# Substitutions in a helical minibinder against a cyanobacterial DUF4340 protein

The starting design was a minibinder of 74 residues, with two helices and a glutamate-rich opening stretch. It had no reliably predicted placement on its target, a DUF4340 domain-containing protein from Cyanobacteriota. All structures and binding effects described here came from computational prediction, not from laboratory measurement.

Target sequence: MKIQTNTWVLMITALTLTGFVYLYEIQGKPAREAAKEKAQQIFTFKTEQIKSFTVKNQDRVLTIERTNAKKESEPKWEIKTPIQKPANQASVDFLLERLTTGKSDRTFNTPAGKISEFGLDQPQARIEVNLDNKQTHRLILGKPEYSNRFLYAQIEPTEPKPQNISVILVPIDFKTATDRPLSEWQQPETKETPSPTPTPKPTPTPKSN

Starting design: QEEEEEEEEEEEEEEFQRRIRKILLKIRLAILQIMYQAVQEEMERNGGNNPALRRILRFLEAKIVYVLSLLKKV

This is the structural model for those sequences.
């Protein structure tokens, strides 16, 4: 019997110890970080304002709209493209939470000609959010920065291309929130007890007997 | 009169318990976000195509969303 969990145990122990040290540091440095966090929010709209959103990847265009659900048992979001099905609440909530409370790490300006260095010329995802006041907001996701903790991103202007562009760094969570197979965007099927479907009887072959 | 003092103490204890519960939820959220980031970094090291890590990411996402929903109720 192979017990090759030493590497996994060390990784879990390191994560646990990291979390413990992080919690101890919270006791020591609250004020300076709180003031800085207020200045870095990516968008200011709230989830309740979102009427629909689109996630465009290289593979597909996904459009999800808010339903008129009045009961908690009813789906609150529905996929409209590429299929019409109830949306996975957790997948939608995770993305929308990132969009409405997410913060940029930093912002910098760069010439528009350097857009390919950030992967923003062929973005891995393009998010368009439509609000109930008819405003549209766009976020374009480029490639990860060298540490893999952030993505290069751009709030896309709707007018002619400027000479310079503003590039922001957003949490890498945006990659996994948008890079999902279609099955993960769909509402999970409730497993039903199989009904006793009668086995189709073989049609007896007519016999000369 | 004593009844008013007992109600005031009970309200202060309930507020203290609510504050403690909120702090514990924030700690749980921070731990989940650290775990999520670590798994995501490993996923990127494997080229983003590891089904086992993807399942772990989706599990952590569900936990994060759940904890966030609890924080809204506190």
């Amino acid at each position: 019997m192979k017990i090759q969990t030493n590497t996994w145990v060390l990784m879990i122990t390191a994560l646990t110890l990291t979390g413990f040290v992080y919690l101890y540091e919270i006791q020591g440095k609250p004020a300076r970080e709180a003031a800085k966090e207020k200045a870095q929010q990516i968008f200011t709209f709230k989830t309740e304002q979102i009427k629909s959103f689109t996630v465009k990847n290289q593979d597909r265009v996904l459009t999800i709209e808010r339903t008129n659900a009045k009961k908690e048992s009813e789906p609150k979001w529905e996929i409209k493209t590429p299929i019409q099905k109830p949306a996975n609440q957790a997948s939608v909530d995770f993305l929308l939470e990132r969009l409405t409370t997410g913060k940029s790490d930093r912002t910098f300006n760069t010439p528009a000609g350097k857009i390919s260095e950030f992967g923003l010329d062929q973005p891995q995802a393009r998010i368009e959010v439509n609000l109930d006041n008819k405003q549209t907001h766009r976020l374009i996701l480029g490639k990860p920065e060298y540490s893999n903790r952030f993505l290069y991103a751009q709030i896309e202007p709707t007018e002619p291309k400027p000479q310079n562009i503003s590039v922001i760094l957003v949490p890498i969570d945006f990659k996994t929130a948008t890079d999902r197979p279609l099955s993960e965007w769909q509402q999970p099927e409730t497993k039903e007890t199989p009904s006793p479907t009668p086995t189709p009887k073989p049609t007896p072959t007519p016999k000369s007997n | 009169q004593e009844e008013e003092e007992e109600e005031e103490e009970e309200e202060e204890e309930e507020e203290f318990q609510r504050r403690i519960r909120k702090i514990l939820l924030k700690i749980r959220l921070a731990i989940l976000q650290i775990m999520y980031q670590a798994v995501q970094e490993e996923m990127e090291r494997n080229g983003g195509n590891n089904p086992a890590l993807r399942r772990i990411l989706r599990f952590l996402e569900a936990k994060i969303v759940y904890v966030l929903s609890l924080l809204k109720k506190v």

Each step altered the binder and was compared with the working design, the best one found up to that point.

## Step 1: E44V

With E44V installed, the design was predicted to be a far superior binder, and it became the working design. The binder now adopted a defined pose, with V44 in helix 1 packed against the target's loop residue N148. A compact, uncharged side chain may have been easier to bury there than glutamate, which is costly to strip of water.

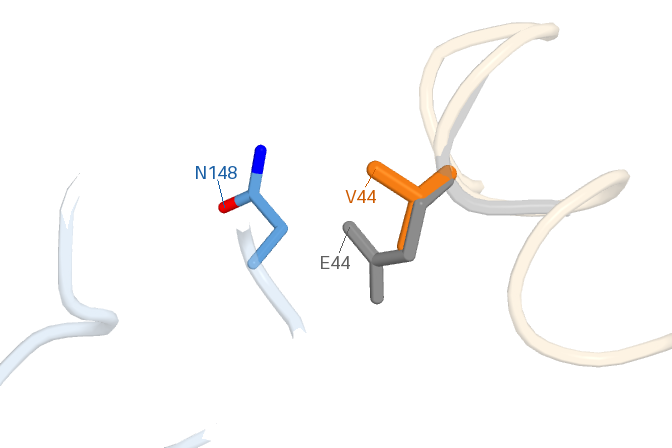
E44V beside target N148, with the earlier binder laid onto the new pose; close-ups show old side chains in gray, new ones in orange and target residues in blue. The close-ups each come from a single predicted structure, whose polar contacts are dashed; the text counts only contacts that most of the models share.

## Step 2: M35L and L57I

Put simply, M35L and L57I together made the binder stick far less tightly in the model, and both were discarded. Position 35 in helix 1 had no consistent target contact either way, while position 57 in helix 2 lost its faint touch on target T176. The pose shifted: binder Y36 gained a hydrogen bond to T176 and Q40 packed against it, but V65 left target A90. Altered packing between the helices was a possible cause, though neither substitution was tested alone.

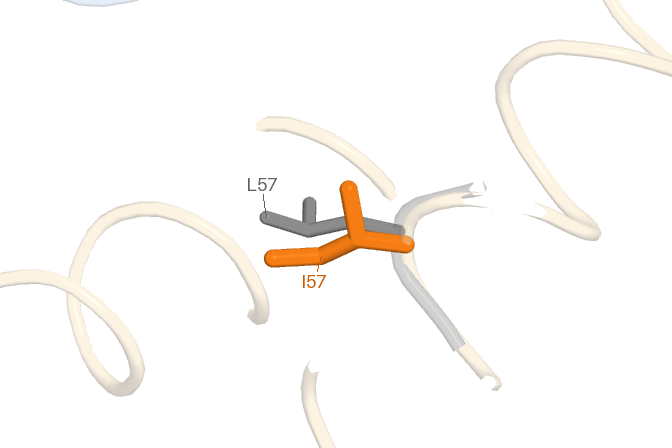
L57I, with the earlier binder laid onto the new pose and no target residue near enough to draw.

## Step 3: I27A

Per the model, I27A probably left recognition of the target intact, and it was not adopted. Neither side chain at this helix 1 position engaged the target consistently, so the bulk of isoleucine seemed dispensable.

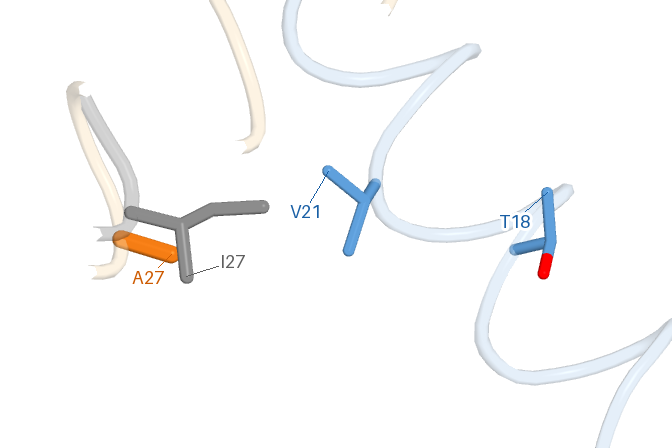
I27A, shown with target T18 and V21.

## Step 4: E61D

Carrying E61D, the predicted complex appeared far less stable than that of the working design, which was retained. E61 in helix 2 had packed against target F94 and formed a salt bridge with target R180; the variant had no dependable pose. Aspartate kept the charge but was one methylene shorter, suggesting that both contacts required glutamate's reach.

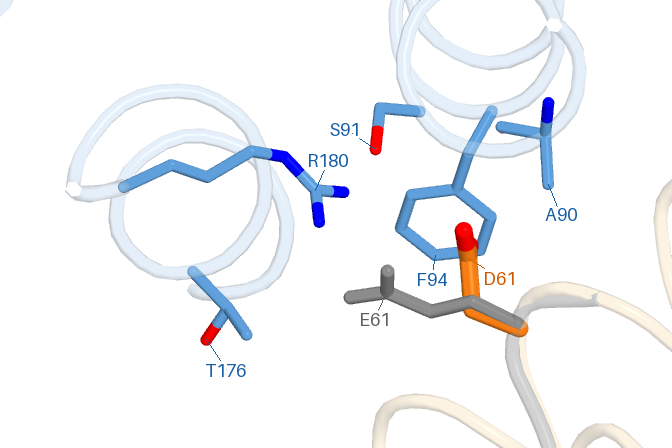
E61D laid onto the earlier pose, with target A90, S91, F94, T176 and R180.

## Step 5: V65A

V65A appeared to impair predicted binding severely and was rejected. V65 in helix 2 had rested on the target's helical residues A90, D93 and F94, and with alanine the model could no longer place the binder confidently. Removing two methyl groups presumably left this largely nonpolar patch underfilled.

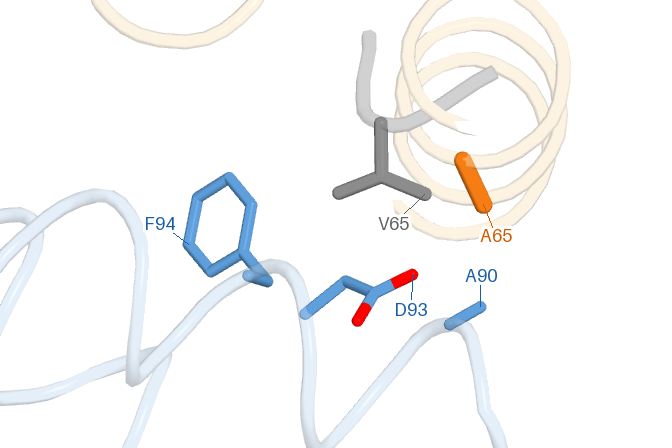
V65A, shown with target A90, D93 and F94.

## Step 6: E3D and Q33E

The combination of E3D and Q33E raised predicted affinity, and both joined E44V in the working design. Position 3 formed no lasting target contact before or after. At position 33, also in helix 1, a hydrogen bond to target R98 became a salt bridge, although the new negative charge lay close to target D173. The salt bridge was the likelier source of the gain, but the substitutions were not separated.

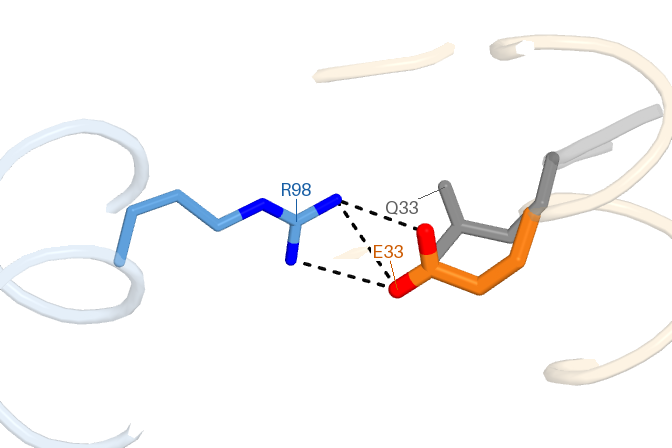
Q33E, shown with target R98.

## Step 7: R58M

With R58M installed, the design was expected to be a roughly equivalent binder, and arginine was kept. R58 in helix 2 had hydrogen-bonded to the backbone of target T176 and D179, packed on R180 and E184, and formed a salt bridge with E184. Methionine preserved only the packing on E184. Binder R54 also lost its backbone hydrogen bond to D179 and came near the positive R180. Relief of repulsion between R58 and R180 may have offset these losses.

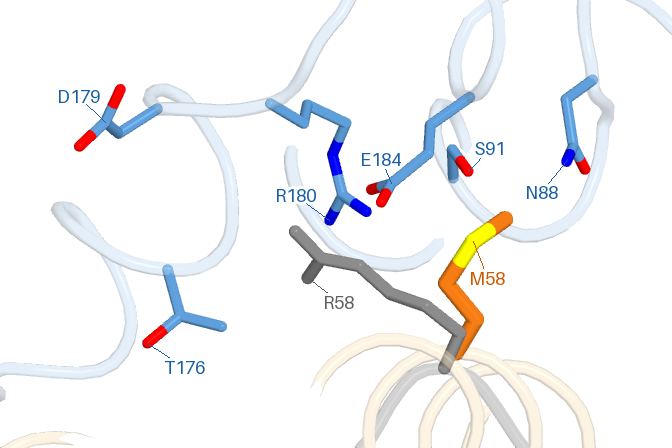
R58M, shown with target N88, S91, T176, D179, R180 and E184.

## Step 8: Q1N

In the prediction, Q1N left the binder sticking about as tightly as before, and it was not carried forward. Both amides sat at the chain's tip, without a persistent partner on the target.

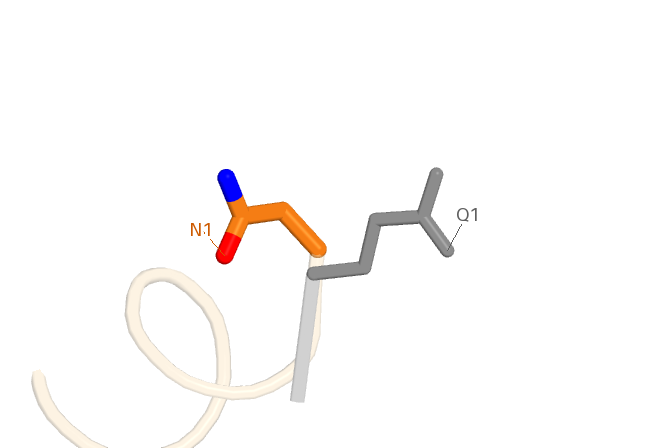
Q1N, with the earlier binder laid onto the new pose and no target residue within drawing range.

## Step 9: N46V

According to the model, N46V probably preserved recognition of the target, and the working design stayed unchanged. Although close in sequence to V44, this helix 1 position held no stable target contact as asparagine or valine.

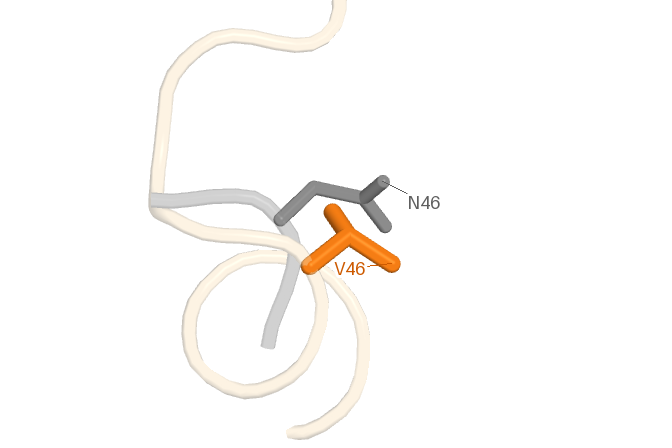
N46V, with no target residue close enough to show.

## Step 10: K26Q and E61K

With K26Q and E61K, the modelled complex appeared much less stable, and the pair was dropped. No trustworthy pose remained. K26 in helix 1 had made no regular target contact, whereas E61K put a positive charge where glutamate had paired with target R180. That reversal was the more plausible cause, although it was not isolated.

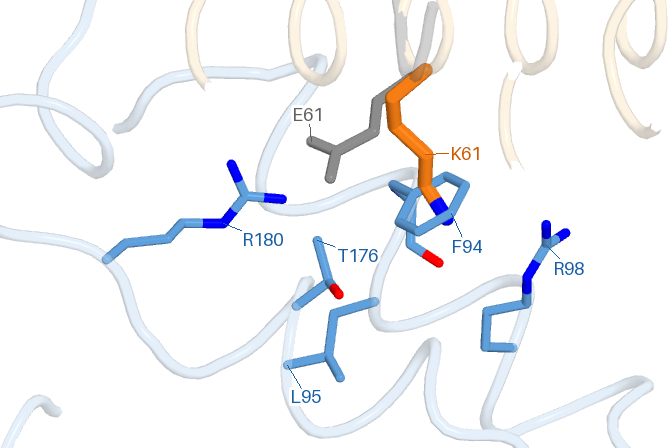
E61K laid onto the earlier pose, with target F94, L95, R98, T176 and R180.

## Step 11: E4D

E4D appeared to have little effect on computed binding and was not kept. Shortening this acidic side chain early in helix 1 neither made nor broke a lasting target contact.

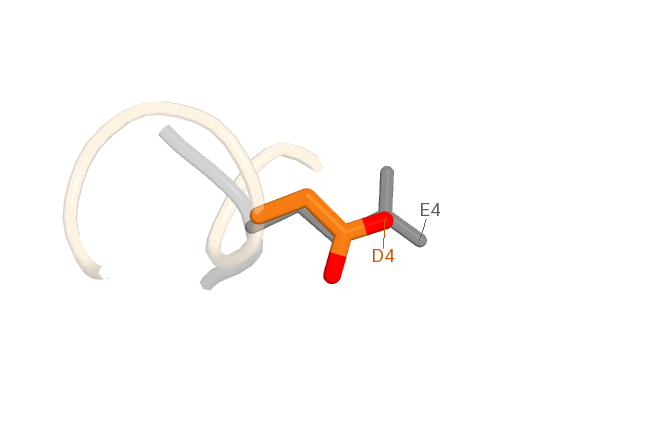
E4D, with the earlier binder laid onto the new pose and no target residue near enough to draw.

## Step 12: I34M

I34M kept predicted affinity essentially unchanged, and isoleucine remained. Unlike the neighbouring E33, neither hydrophobic residue at this helix 1 position engaged the target consistently.

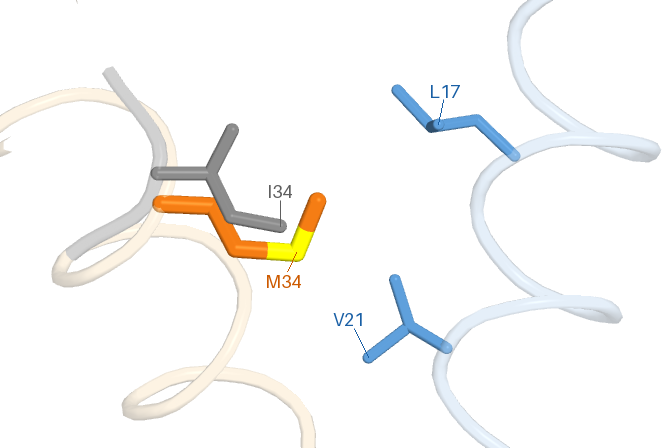
I34M, shown with target L17 and V21.

## Step 13: R54K and E61M

With R54K and E61M installed, the design was predicted to be a far inferior binder, and it was set aside. Its placement on the target became uncertain. R54 in helix 2 had hydrogen-bonded to the backbone of target D179 and formed a salt bridge with E184, an arrangement that the shorter lysine might not reproduce. Methionine at 61 could in principle cover target F94 but could not pair with R180. Either substitution, or both, could have been responsible.

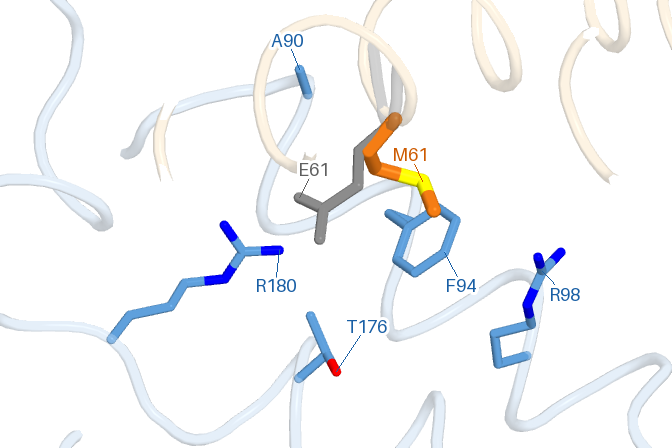
E61M laid onto the earlier pose, with target A90, F94, R98, T176 and R180.

## Step 14: E33R and R58A

Together, E33R and R58A made the binder stick much less tightly in the model, and neither was retained. R33 formed a salt bridge with target E97 but met a like charge in R98, the former partner of E33. A58 kept none of arginine's contacts. As the pose shifted, binder Y36 gained a hydrogen bond to target T176 and Q40 stopped packing on D173. Repulsion at 33 and lost bulk at 58 were both plausible causes.

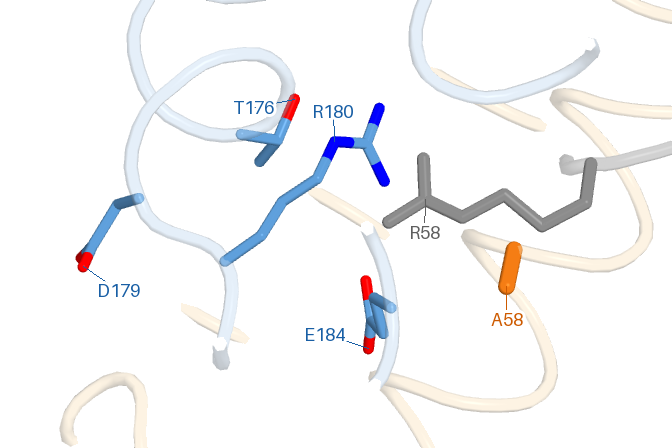
R58A, shown with target T176, D179, R180 and E184.

## Step 15: E8F

Per the model, E8F probably left recognition much as it was, and it was not adopted. Like the glutamate it replaced, the aromatic ring early in helix 1 found no steady partner on the target.

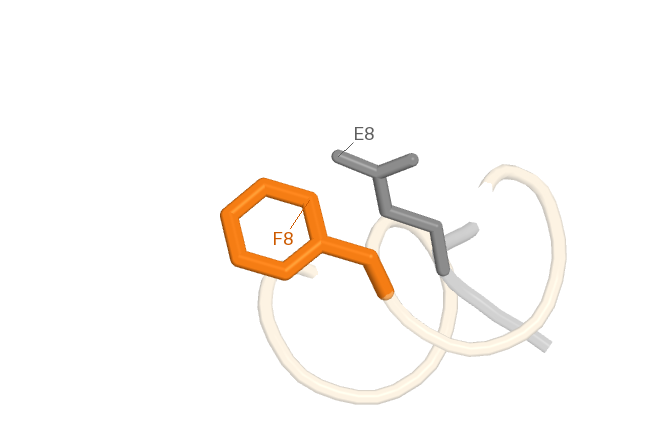
E8F, with no target residue within drawing range.

## Step 16: E61D

Carrying E61D, now alongside E3D and Q33E, the predicted complex appeared far less stable, and the working design stood. As in step 4, the pose became unreliable once the glutamate contacting target F94 and R180 was shortened. The added salt bridge at position 33 evidently could not compensate.

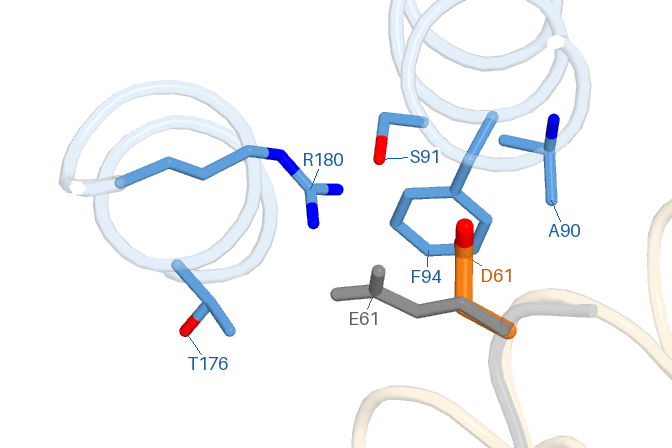
E61D laid onto the earlier pose, with target A90, S91, F94, T176 and R180.

## The resulting design

The best design overall was that of step 6, carrying E3D, Q33E and E44V. It was predicted to bind far better than the starting design, through a confidently modelled interface.

Final design: QEDEEEEEEEEEEEEFQRRIRKILLKIRLAILEIMYQAVQEEMVRNGGNNPALRRILRFLEAKIVYVLSLLKKV

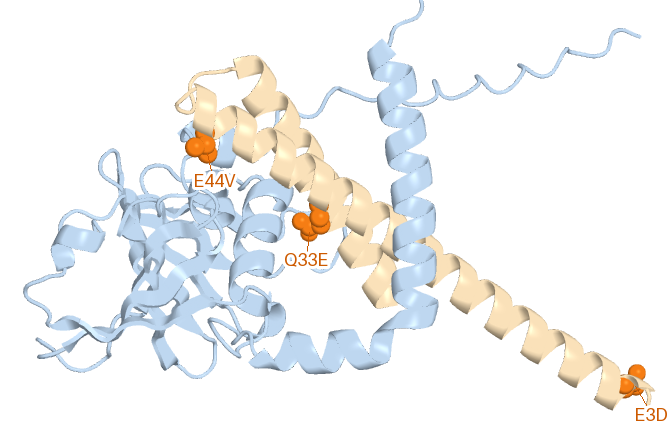
The whole final complex, with the target in pale blue, the binder in pale orange and side chains differing from the start as orange spheres.

## What the target wants from a binder

The predictions favored close packing around target F94, flanked by complementary charges. Binder Y36, E61, I64 and V65 all lay against F94, with L68 on target E97. Position 61 was best served by glutamate, apparently for both its length and its charge, and position 65 needed more bulk than alanine.

In helix 1, the predictions favored uncharged valine over glutamate at 44, against target N148, and probably glutamate at 33, opposite R98. Binder Q40 hydrogen-bonded to target D173 and T176, and E41 paired with R149, though neither was varied. In helix 2, R54 and R58 held the target loop containing D179 and paired with E184, but methionine served about equally well at 58.

The clearest changes to avoid were shortening binder residues 61 or 65. Paired substitutions also cautioned against removing the negative charge at 61, placing a positive one at 33, trimming 58 to alanine, or combining M35L with L57I. Single substitutions at positions 1, 4, 8, 27, 34 and 46, which lacked consistent target contacts, made little predicted difference.